A proline in a loop of the target, a DUF2442 domain-containing protein from Pseudomonadota, is where all three CDR loops of this nanobody meet. Nothing here has been measured: every structure and every outcome is a computed prediction.

Target sequence: MNHTITECRAEGNYTLWLRFDDGLEGRVYLGDLVSTMSYSAISDEATFSRVAIDPVSNAVTWGGGINLDPELLYRDLATKSQAALH

Starting binder: EVQVVESGGGLVQPGGSLRLSCAASGFSFSFSDVSIAWYRQAPGNQHERVAIILNDGSTGYRDSVKGRFTISRDNAKNTGYLQMNSLKSEDTAVYYCATLGRDDEDARTSRLYWGQGTQVTVSS

Modelled complex:
Amino acid sequence: MNHTITECRAEGNYTLWLRFDDGLEGRVYLGDLVSTMSYSAISDEATFSRVAIDPVSNAVTWGGGINLDPELLYRDLATKSQAALH
Amino acid sequence: EVQVVESGGGLVQPGGSLRLSCAASGFSFSFSDVSIAWYRQAPGNQHERVAIILNDGSTGYRDSVKGRFTISRDNAKNTGYLQMNSLKSEDTAVYYCATLGRDDEDARTSRLYWGQGTQVTVSS
């Protein structure tokens, strides 16, 4: 299942706003993730704010091999969106 | 405001060729800083990316189109192109041009801009 990220915006408190090509949108909190060894490099607020969409992979990226899989992000948002509707 | 307009679609016989154009306007930053990709969608299917050209000119292709499709760009004209040769019925789809760059008003935002699409039909 391919889901294409069409918008990615850094917000404060390790939060990303995301929108996908099917209209799914919302916020993902990454505070727990940036506390791990693999992602500690983006814990600096200035670095976190330079997030982008990788044009090749469509991943959320901070460069330097620090990426988030769009499919995992989609599933996280879809699960929260379904829960909010209930 | 950024606008993306595709053109060059049409009806063609198998083995034929088409050249799609992607005209972008409304950027406050240089067009040479964006990436350009072509996506397609057939009825009942999901979007699939068929080609991409980065701002440094490097390219990538979906395996099913490699060797038949060539993506290019003319930054002076704010235009991307997709040359499609040796077309097959399976290439029938609406083709969308997408440009990826930073938002004009918010550098913290990365955004992909789509056009309305251009229909490509390959049929005998």
């Amino acid at each position: 299942m391919n889901h294409t990220i069409t918008e990615c915006r850094a917000e404060g408190n390790y939060t990303l706003w995301l929108r996908f090509d099917d209209g799914l949108e919302g916020r993902v909190y990454l505070g727990d993730l940036v506390s791990t060894m693999s992602y500690s490099a983006i814990s600096d607020e200035a670095t976190f704010s330079r997030v982008a969409i990788d044009p090749v992979s469509n991943a959320v990226t901070w460069g330097g091999g620090i990426n988030l899989d769009p499919e995992l992000l989609y599933r996280d948002l879809a699960t929260k969106s379904q829960a909010a509707l209930h | 405001e950024v606008q993306v307009v595709e053109s060059g679609g049409g009806l063609v016989q198998p083995g034929g060729s088409l050249r799609l154009s992607c005209a972008a306007s409304g950027f406050s930053f240089s067009f040479s800083d964006v990436s350009i990709a072509w996506y397609r969608q057939a009825p009942g299917n999901q979007h699939e990316r068929v080609a991409i050209i980065l701002n440094d000119g490097s390219t990538g292709y979906r395996d099913s189109v490699k060797g038949r499709f060539t993506i290019s760009r003319d930054n002076a004209k704010n235009t991307g192109y997709l040359q499609m040769n040796s077309l097959k019925s399976e290439d029938t789809a609406v083709y969308y041009c997408a440009t990826l760059g930073r938002d004009d008003e918010d550098a913290r935002t990365s955004r992909l801009y789509w056009g309305q699409g251009t229909q490509v039909t390959v049929s005998s």

That proline is the target's Pro55, and the binder's Ser35, Ile52, Leu54 and Leu100 gather around it. Further along CDR3, binder residues 108, 110 and 112 pair backbone to backbone with Ala10, Cys8 and Thr6 of a target strand. Each step mutates the running best, the top-ranked binder so far.

## Step 1: Positions 108 and 109

If the binder carries glutamate in place of Arg108 and tyrosine in place of Thr109, does predicted binding get stronger?

Result: No, it stays about the same. Arg108 originally pairs with the target's Ala10 backbone, while Thr109 rests on Glu7 and Arg9. The variant docks differently, with Glu108 making a backbone hydrogen bond to the target's Lys80 and Tyr109 lying against Arg27 and Tyr29. The new pose brings no advantage, so neither mutation is kept.

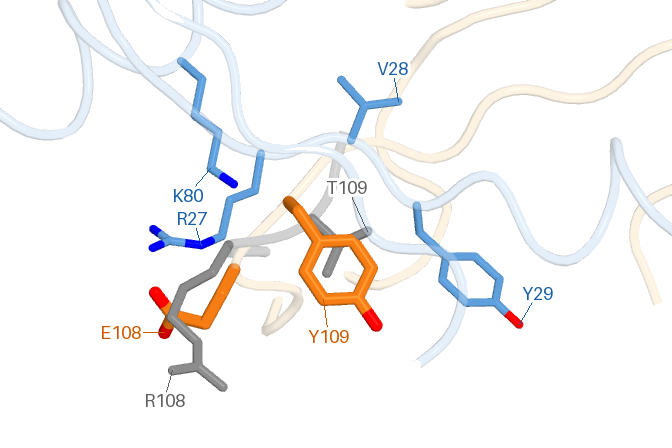
Glutamate in place of Arg108 and tyrosine in place of Thr109, with old side chains gray, new ones orange and target Arg27, Tyr29 and Lys80 blue, the old binder overlaid on the new pose. The close-ups each come from a single predicted structure, whose polar contacts are dashed; the text counts only contacts that most of the models share.

## Step 2: Position 110

Does arginine in place of Ser110 hurt predicted binding?

Result: Yes, it suffers. Serine pairs with the backbone of the target's Cys8, tucks against Ala52 and Ile53, and hydrogen-bonds to the Ile53 backbone. With arginine, no reliable pose emerges. A long, charged chain may be hard to fit between strand and loop, and serine stays.

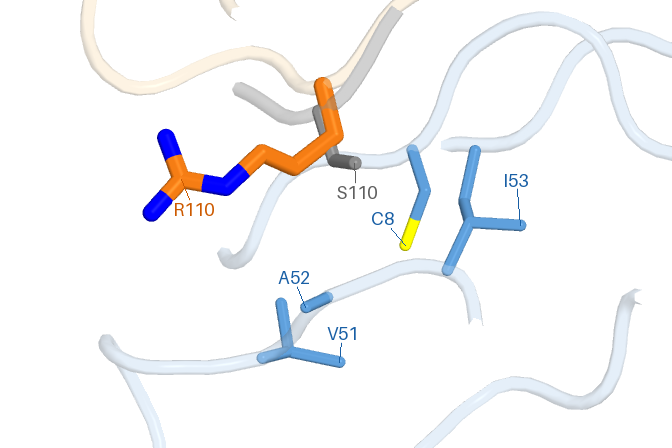
Arginine in place of Ser110, beside target Cys8, Ala52 and Ile53.

## Step 3: Position 111

With tryptophan in place of Arg111, is modelled binding increased, decreased or unchanged?

Result: Decreased, and sharply. Arginine forms a salt bridge with the target's Glu7, whereas the tryptophan variant cannot be placed with confidence. Lost charge and added bulk could both contribute.

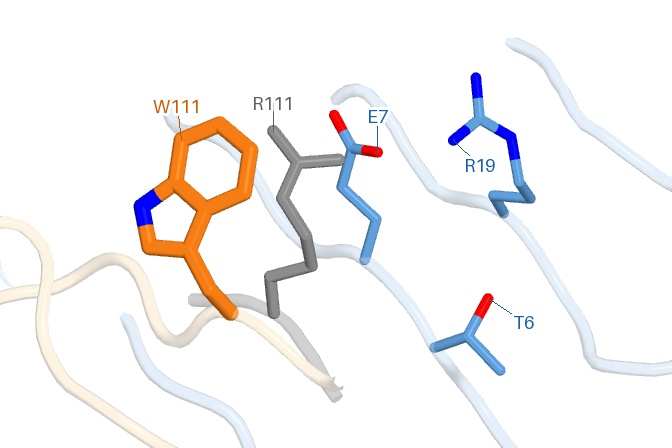
Tryptophan in place of Arg111, overlaid on the earlier pose near target Thr6, Glu7 and Arg19.

## Step 4: Position 112

What consequence does histidine in place of Leu112 have for predicted binding?

Result: It becomes much weaker. Leucine pairs with the backbone of the target's Thr6 and also packs against that residue. Histidine leaves the docking uncertain, perhaps because a polar ring is a poor substitute for a nonpolar, branched chain here.

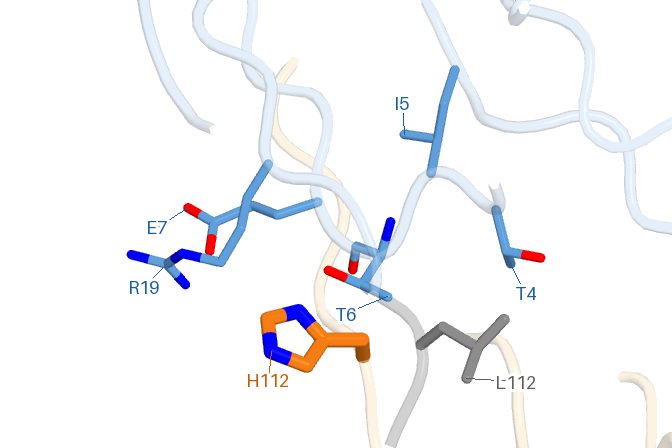
Histidine in place of Leu112, overlaid on the earlier pose near target Thr4, Ile5 and Thr6.

## Step 5: Position 111

Is serine in place of Arg111 expected to strengthen binding?

Result: No, predicted binding gets weaker. Serine is short and neutral, so it cannot reproduce the salt bridge to the target's Glu7, and no convincing complex forms. Since a small residue also loses ground, bulk alone seems not to explain this position.

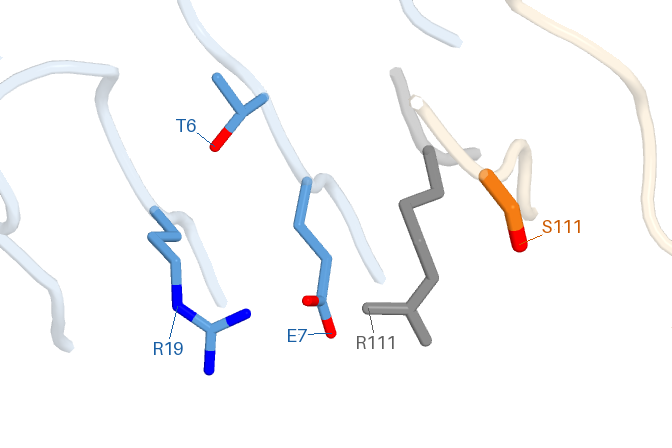
Serine in place of Arg111, set on the earlier pose beside target Thr6, Glu7 and Arg19.

## Step 6: Position 112

With serine in place of Leu112, would you expect a stronger or weaker binder?

Result: Weaker, by prediction. Serine could in principle keep the backbone pairing with the target's Thr6, yet the variant has no dependable pose. This suggests that leucine's side-chain packing helps hold the pairing in place.

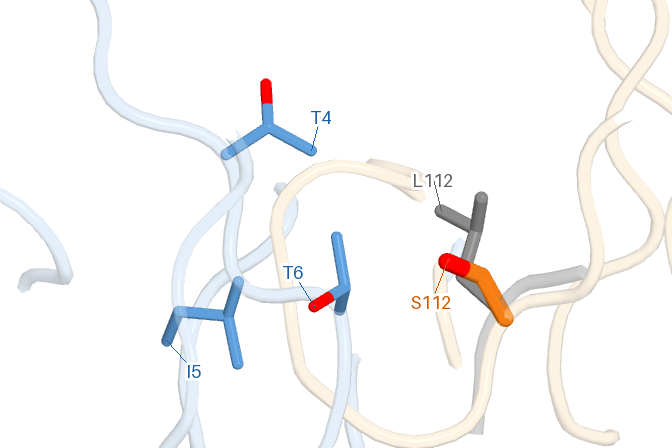
Serine in place of Leu112, set on the earlier pose beside target Thr4, Ile5 and Thr6.

## Step 7: Position 54

If the binder carries isoleucine in place of Leu54, does computed binding get stronger?

Result: No, it stays about the same. In CDR2, leucine touches the target's Pro55 and Val56, while isoleucine reaches only Pro55. A similar nonpolar side chain apparently serves about as well, but without a gain, leucine stays.

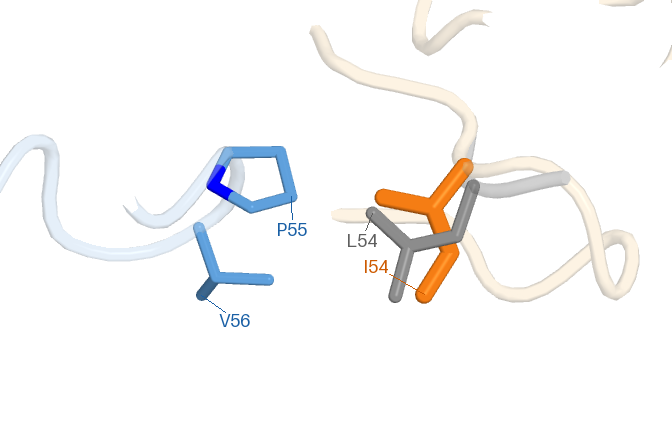
Isoleucine in place of Leu54, with target Pro55 and Val56.

## Step 8: Position 111

Does isoleucine in place of Arg111 hurt predicted binding?

Result: No, it is essentially neutral. The salt bridge to the target's Glu7 disappears, and the binder adopts another pose in which Ile111 lies against the target's Tyr29. The tie therefore says little about whether isoleucine suits the original site. The starting design remains the running best.

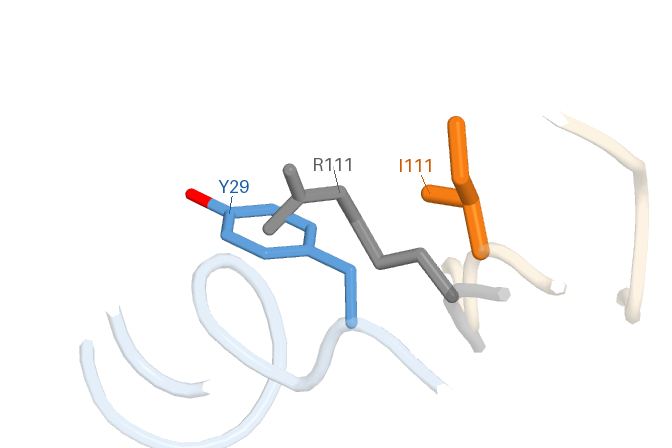
Isoleucine in place of Arg111 beside target Tyr29, with the old binder overlaid on the new pose.

## Step 9: Position 111

How would you classify predicted binding with tyrosine in place of Arg111: increased, decreased or unchanged?

Result: Decreased. The salt bridge with the target's Glu7 gives way to an unresolved pose. Tyrosine can donate a hydrogen bond, but that seems a poor replacement for a positive charge beside this carboxylate.

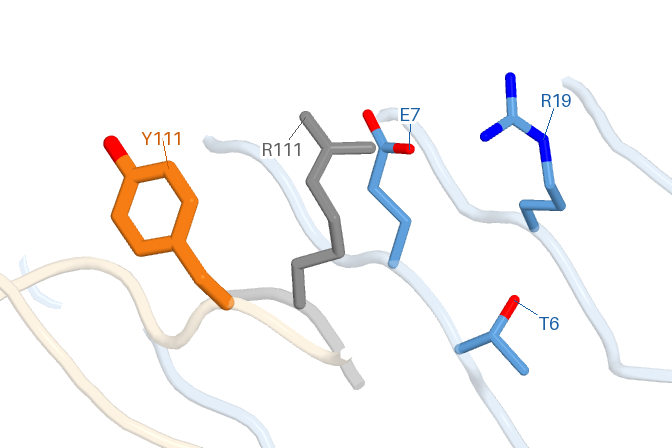
Tyrosine in place of Arg111, superimposed on the earlier pose with target Thr6, Glu7 and Arg19.

## Step 10: Position 100

What does arginine in place of Leu100 do to modelled binding?

Result: It becomes weaker. Leucine covers the target's Ile53 and Pro55, both nonpolar, and the arginine variant finds no trustworthy placement. Burying a charge against that surface is probably costly, and leucine is retained.

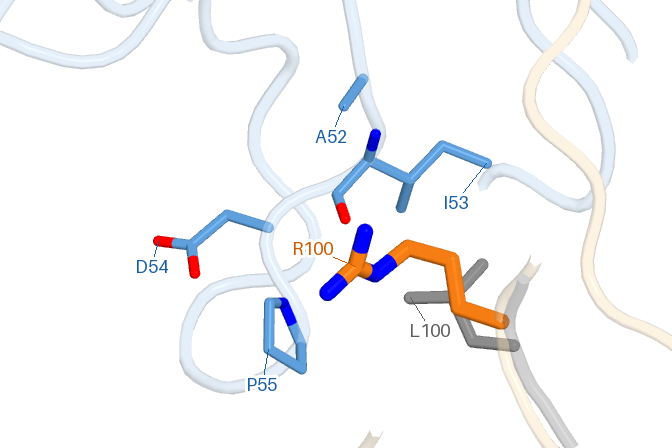
Arginine in place of Leu100, near target Ile53, Asp54 and Pro55.

## Step 11: Position 112

Does glutamate in place of Leu112 strengthen predicted binding?

Result: No, it gets far weaker. Where leucine sits against the target's Thr6, glutamate yields no reliable arrangement. A carboxylate prefers water, and together with histidine and serine it points to a need for nonpolar packing here.

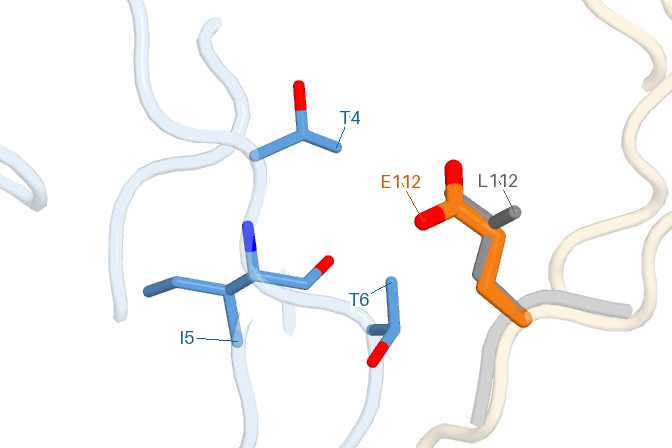
Glutamate in place of Leu112, superimposed on the earlier pose with target Thr4, Ile5 and Thr6.

## Step 12: Position 111

Would you expect proline in place of Arg111 to give a stronger or weaker binder?

Result: A much weaker one, as modelled. The bridge to the target's Glu7 is no longer possible, and the pose is in doubt. Proline also restricts the backbone, which may disturb the strand pairing of binder residues 110 and 112 on either side.

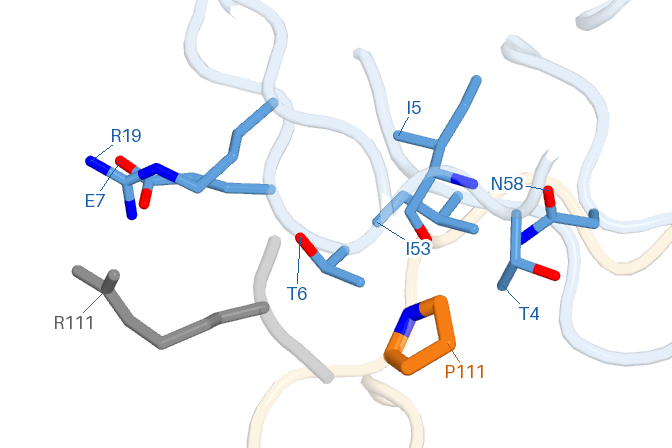
Proline in place of Arg111, overlaid on the earlier pose with target residues including Thr6, Glu7 and Ile53.

## Step 13: Position 111

If the binder carries lysine in place of Arg111, does predicted binding get stronger?

Result: Yes, it does. Lysine preserves the salt bridge to the target's Glu7 and now packs against that residue too, although the binder's Trp114 loses touch with the target's Thr6. The same charge on a slimmer side chain may simply fit better. Lys111 enters the running best.

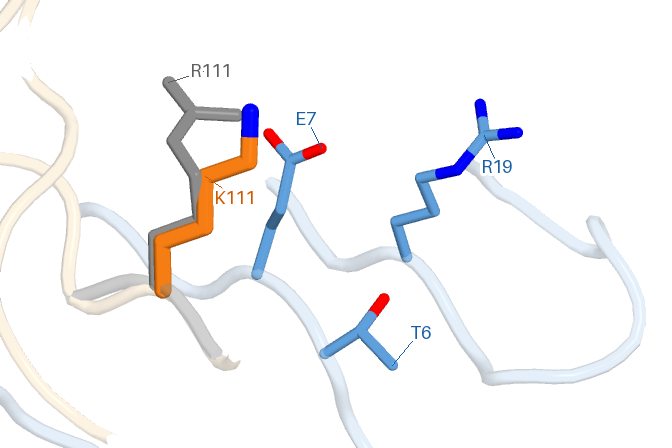
Lysine in place of Arg111, with target Thr6, Glu7 and Arg19.

## Step 14: Positions 60 and 110

Do isoleucine in place of Gly60 and histidine in place of Ser110 together hurt computed binding?

Result: No, they actually help. Glycine has no lasting contact with the target, whereas Ile60 reaches its nonpolar Val56. His110 does what serine did, pairing with the target's Cys8, resting on Ala52 and Ile53, and hydrogen-bonding to the Ile53 backbone. The added packing is a plausible source of the gain, but neither mutation is tested alone, so neither can take the credit. Both are carried forward.

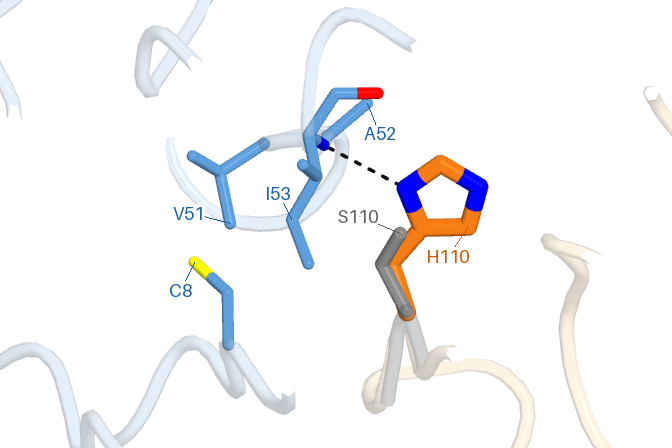
Histidine in place of Ser110, with target Cys8, Ala52 and Ile53.

## Step 15: Positions 54 and 102

With alanine in place of Leu54 and tyrosine in place of Arg102, is predicted binding increased, decreased or unchanged?

Result: Greatly decreased. Leu54 lies on the target's Pro55 and Val56, and Arg102 hydrogen-bonds to the target's Val51 backbone; the variant has no credible pose. Less nonpolar cover, the loss of arginine's hydrogen bond, or both could be responsible. Neither mutation is kept.

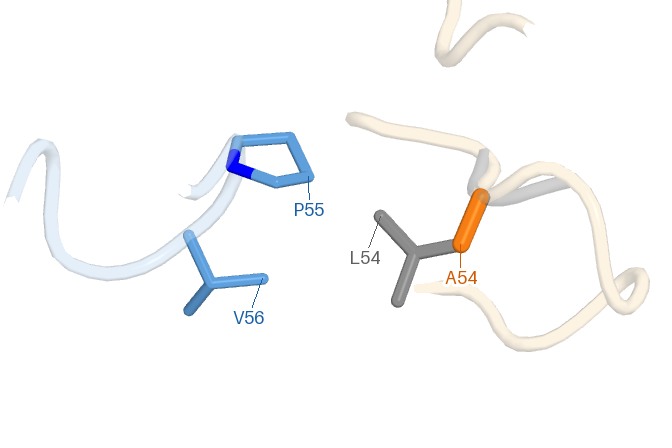
Alanine in place of Leu54, set on the earlier pose beside target Pro55 and Val56.

## Step 16: Position 110

What consequence does leucine in place of His110 have for modelled binding?

Result: It becomes far weaker. Leucine still pairs with the target's Cys8 and touches Ala52, but loses both the packing and the hydrogen bond at Ile53. Elsewhere, the binder's Leu100, Arg102 and Thr109 let go of the target's Pro55, Val51 and Glu7, respectively. Unlike serine and histidine, leucine has no polar group on its side chain, so a well-placed hydrogen bond may be what seats CDR3. Histidine stays.

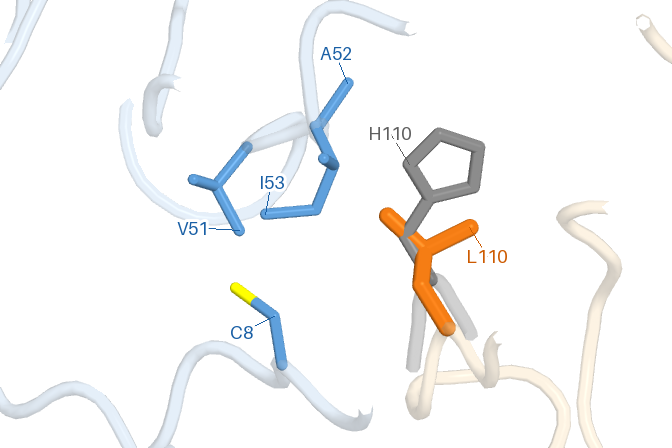
Leucine in place of His110, with target Cys8, Ala52 and Ile53.

## Step 17: Position 100

Does tryptophan in place of Leu100 strengthen predicted binding?

Result: Yes, it strengthens it. Tryptophan meets the same target residues, Ile53 and Pro55, and its broad ring probably covers them more fully. The binder's framework also gains contacts: Tyr39 again touches the target's Thr4, while Gln46 and His47 hydrogen-bond to the target's His3 and Asp21, respectively. Although the binder's Leu54 slips off Pro55, Trp100 joins the running best.

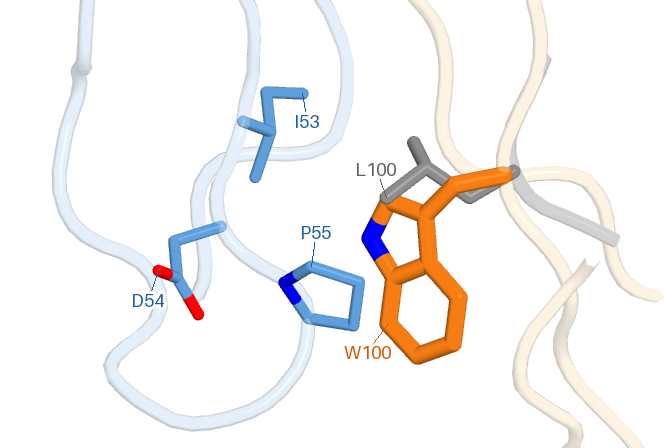
Tryptophan in place of Leu100, with target Ile53, Asp54 and Pro55.

## Step 18: Position 100

With glutamate in place of Trp100, would you expect a stronger or weaker binder?

Result: Much weaker, according to the prediction. Tryptophan lies across the target's Ile53 and Pro55, whereas glutamate only grazes Pro55. Charges of both signs have now fared poorly here, which suggests that this patch needs a hydrophobic partner. Tryptophan is retained.

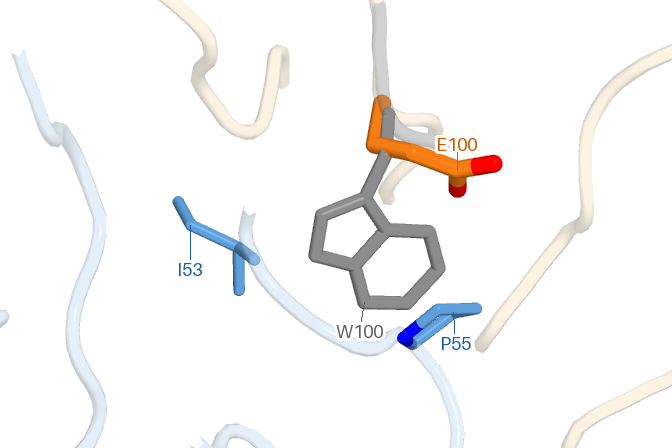
Glutamate in place of Trp100, with target Ile53 and Pro55.

## What the predictions favor

The best design overall comes from step 17. It carries Ile60, Trp100, His110 and Lys111, ranks far above the start, and has a confidently predicted interface.

Final binder: EVQVVESGGGLVQPGGSLRLSCAASGFSFSFSDVSIAWYRQAPGNQHERVAIILNDGSTIYRDSVKGRFTISRDNAKNTGYLQMNSLKSEDTAVYYCATWGRDDEDARTHKLYWGQGTQVTVSS

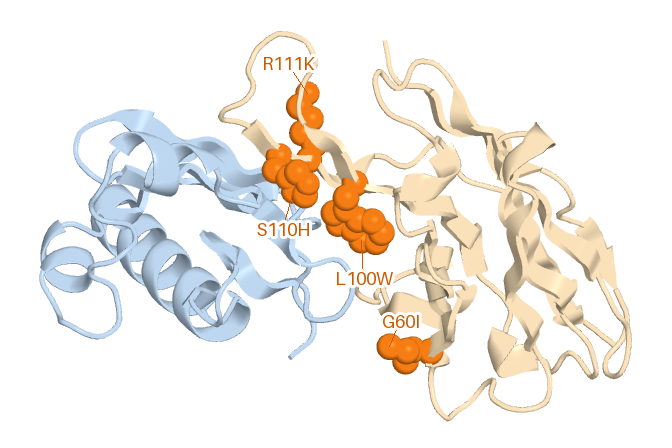
The whole final complex, with the target pale blue, the binder pale orange and the side chains that differ from the start as orange spheres.

Along the target's strand, the predictions favor a CDR3 that pairs its backbone with Thr6, Cys8 and Ala10. Binder position 112 does best with leucine, and the polar or charged replacements tried all fall behind. Position 110 suits histidine or serine, which hydrogen-bond to the target's Ile53 backbone, while arginine and leucine are best avoided. In this pose, position 111 prefers a positive side chain beside the target's Glu7, especially lysine, though the final model shows packing there without the salt bridge. Serine, aromatic rings and proline are disfavored at that position.

Around the target's Ile53, Pro55 and Val56, the predictions favor hydrophobic cover: tryptophan and no charge at binder position 100, leucine or isoleucine at 54, and possibly isoleucine at 60. The best design also keeps the binder's Arg49 and Arg102 hydrogen-bonded to the nearby target backbone. In the models, this target wants its strand paired and the patch around its proline covered by nonpolar side chains.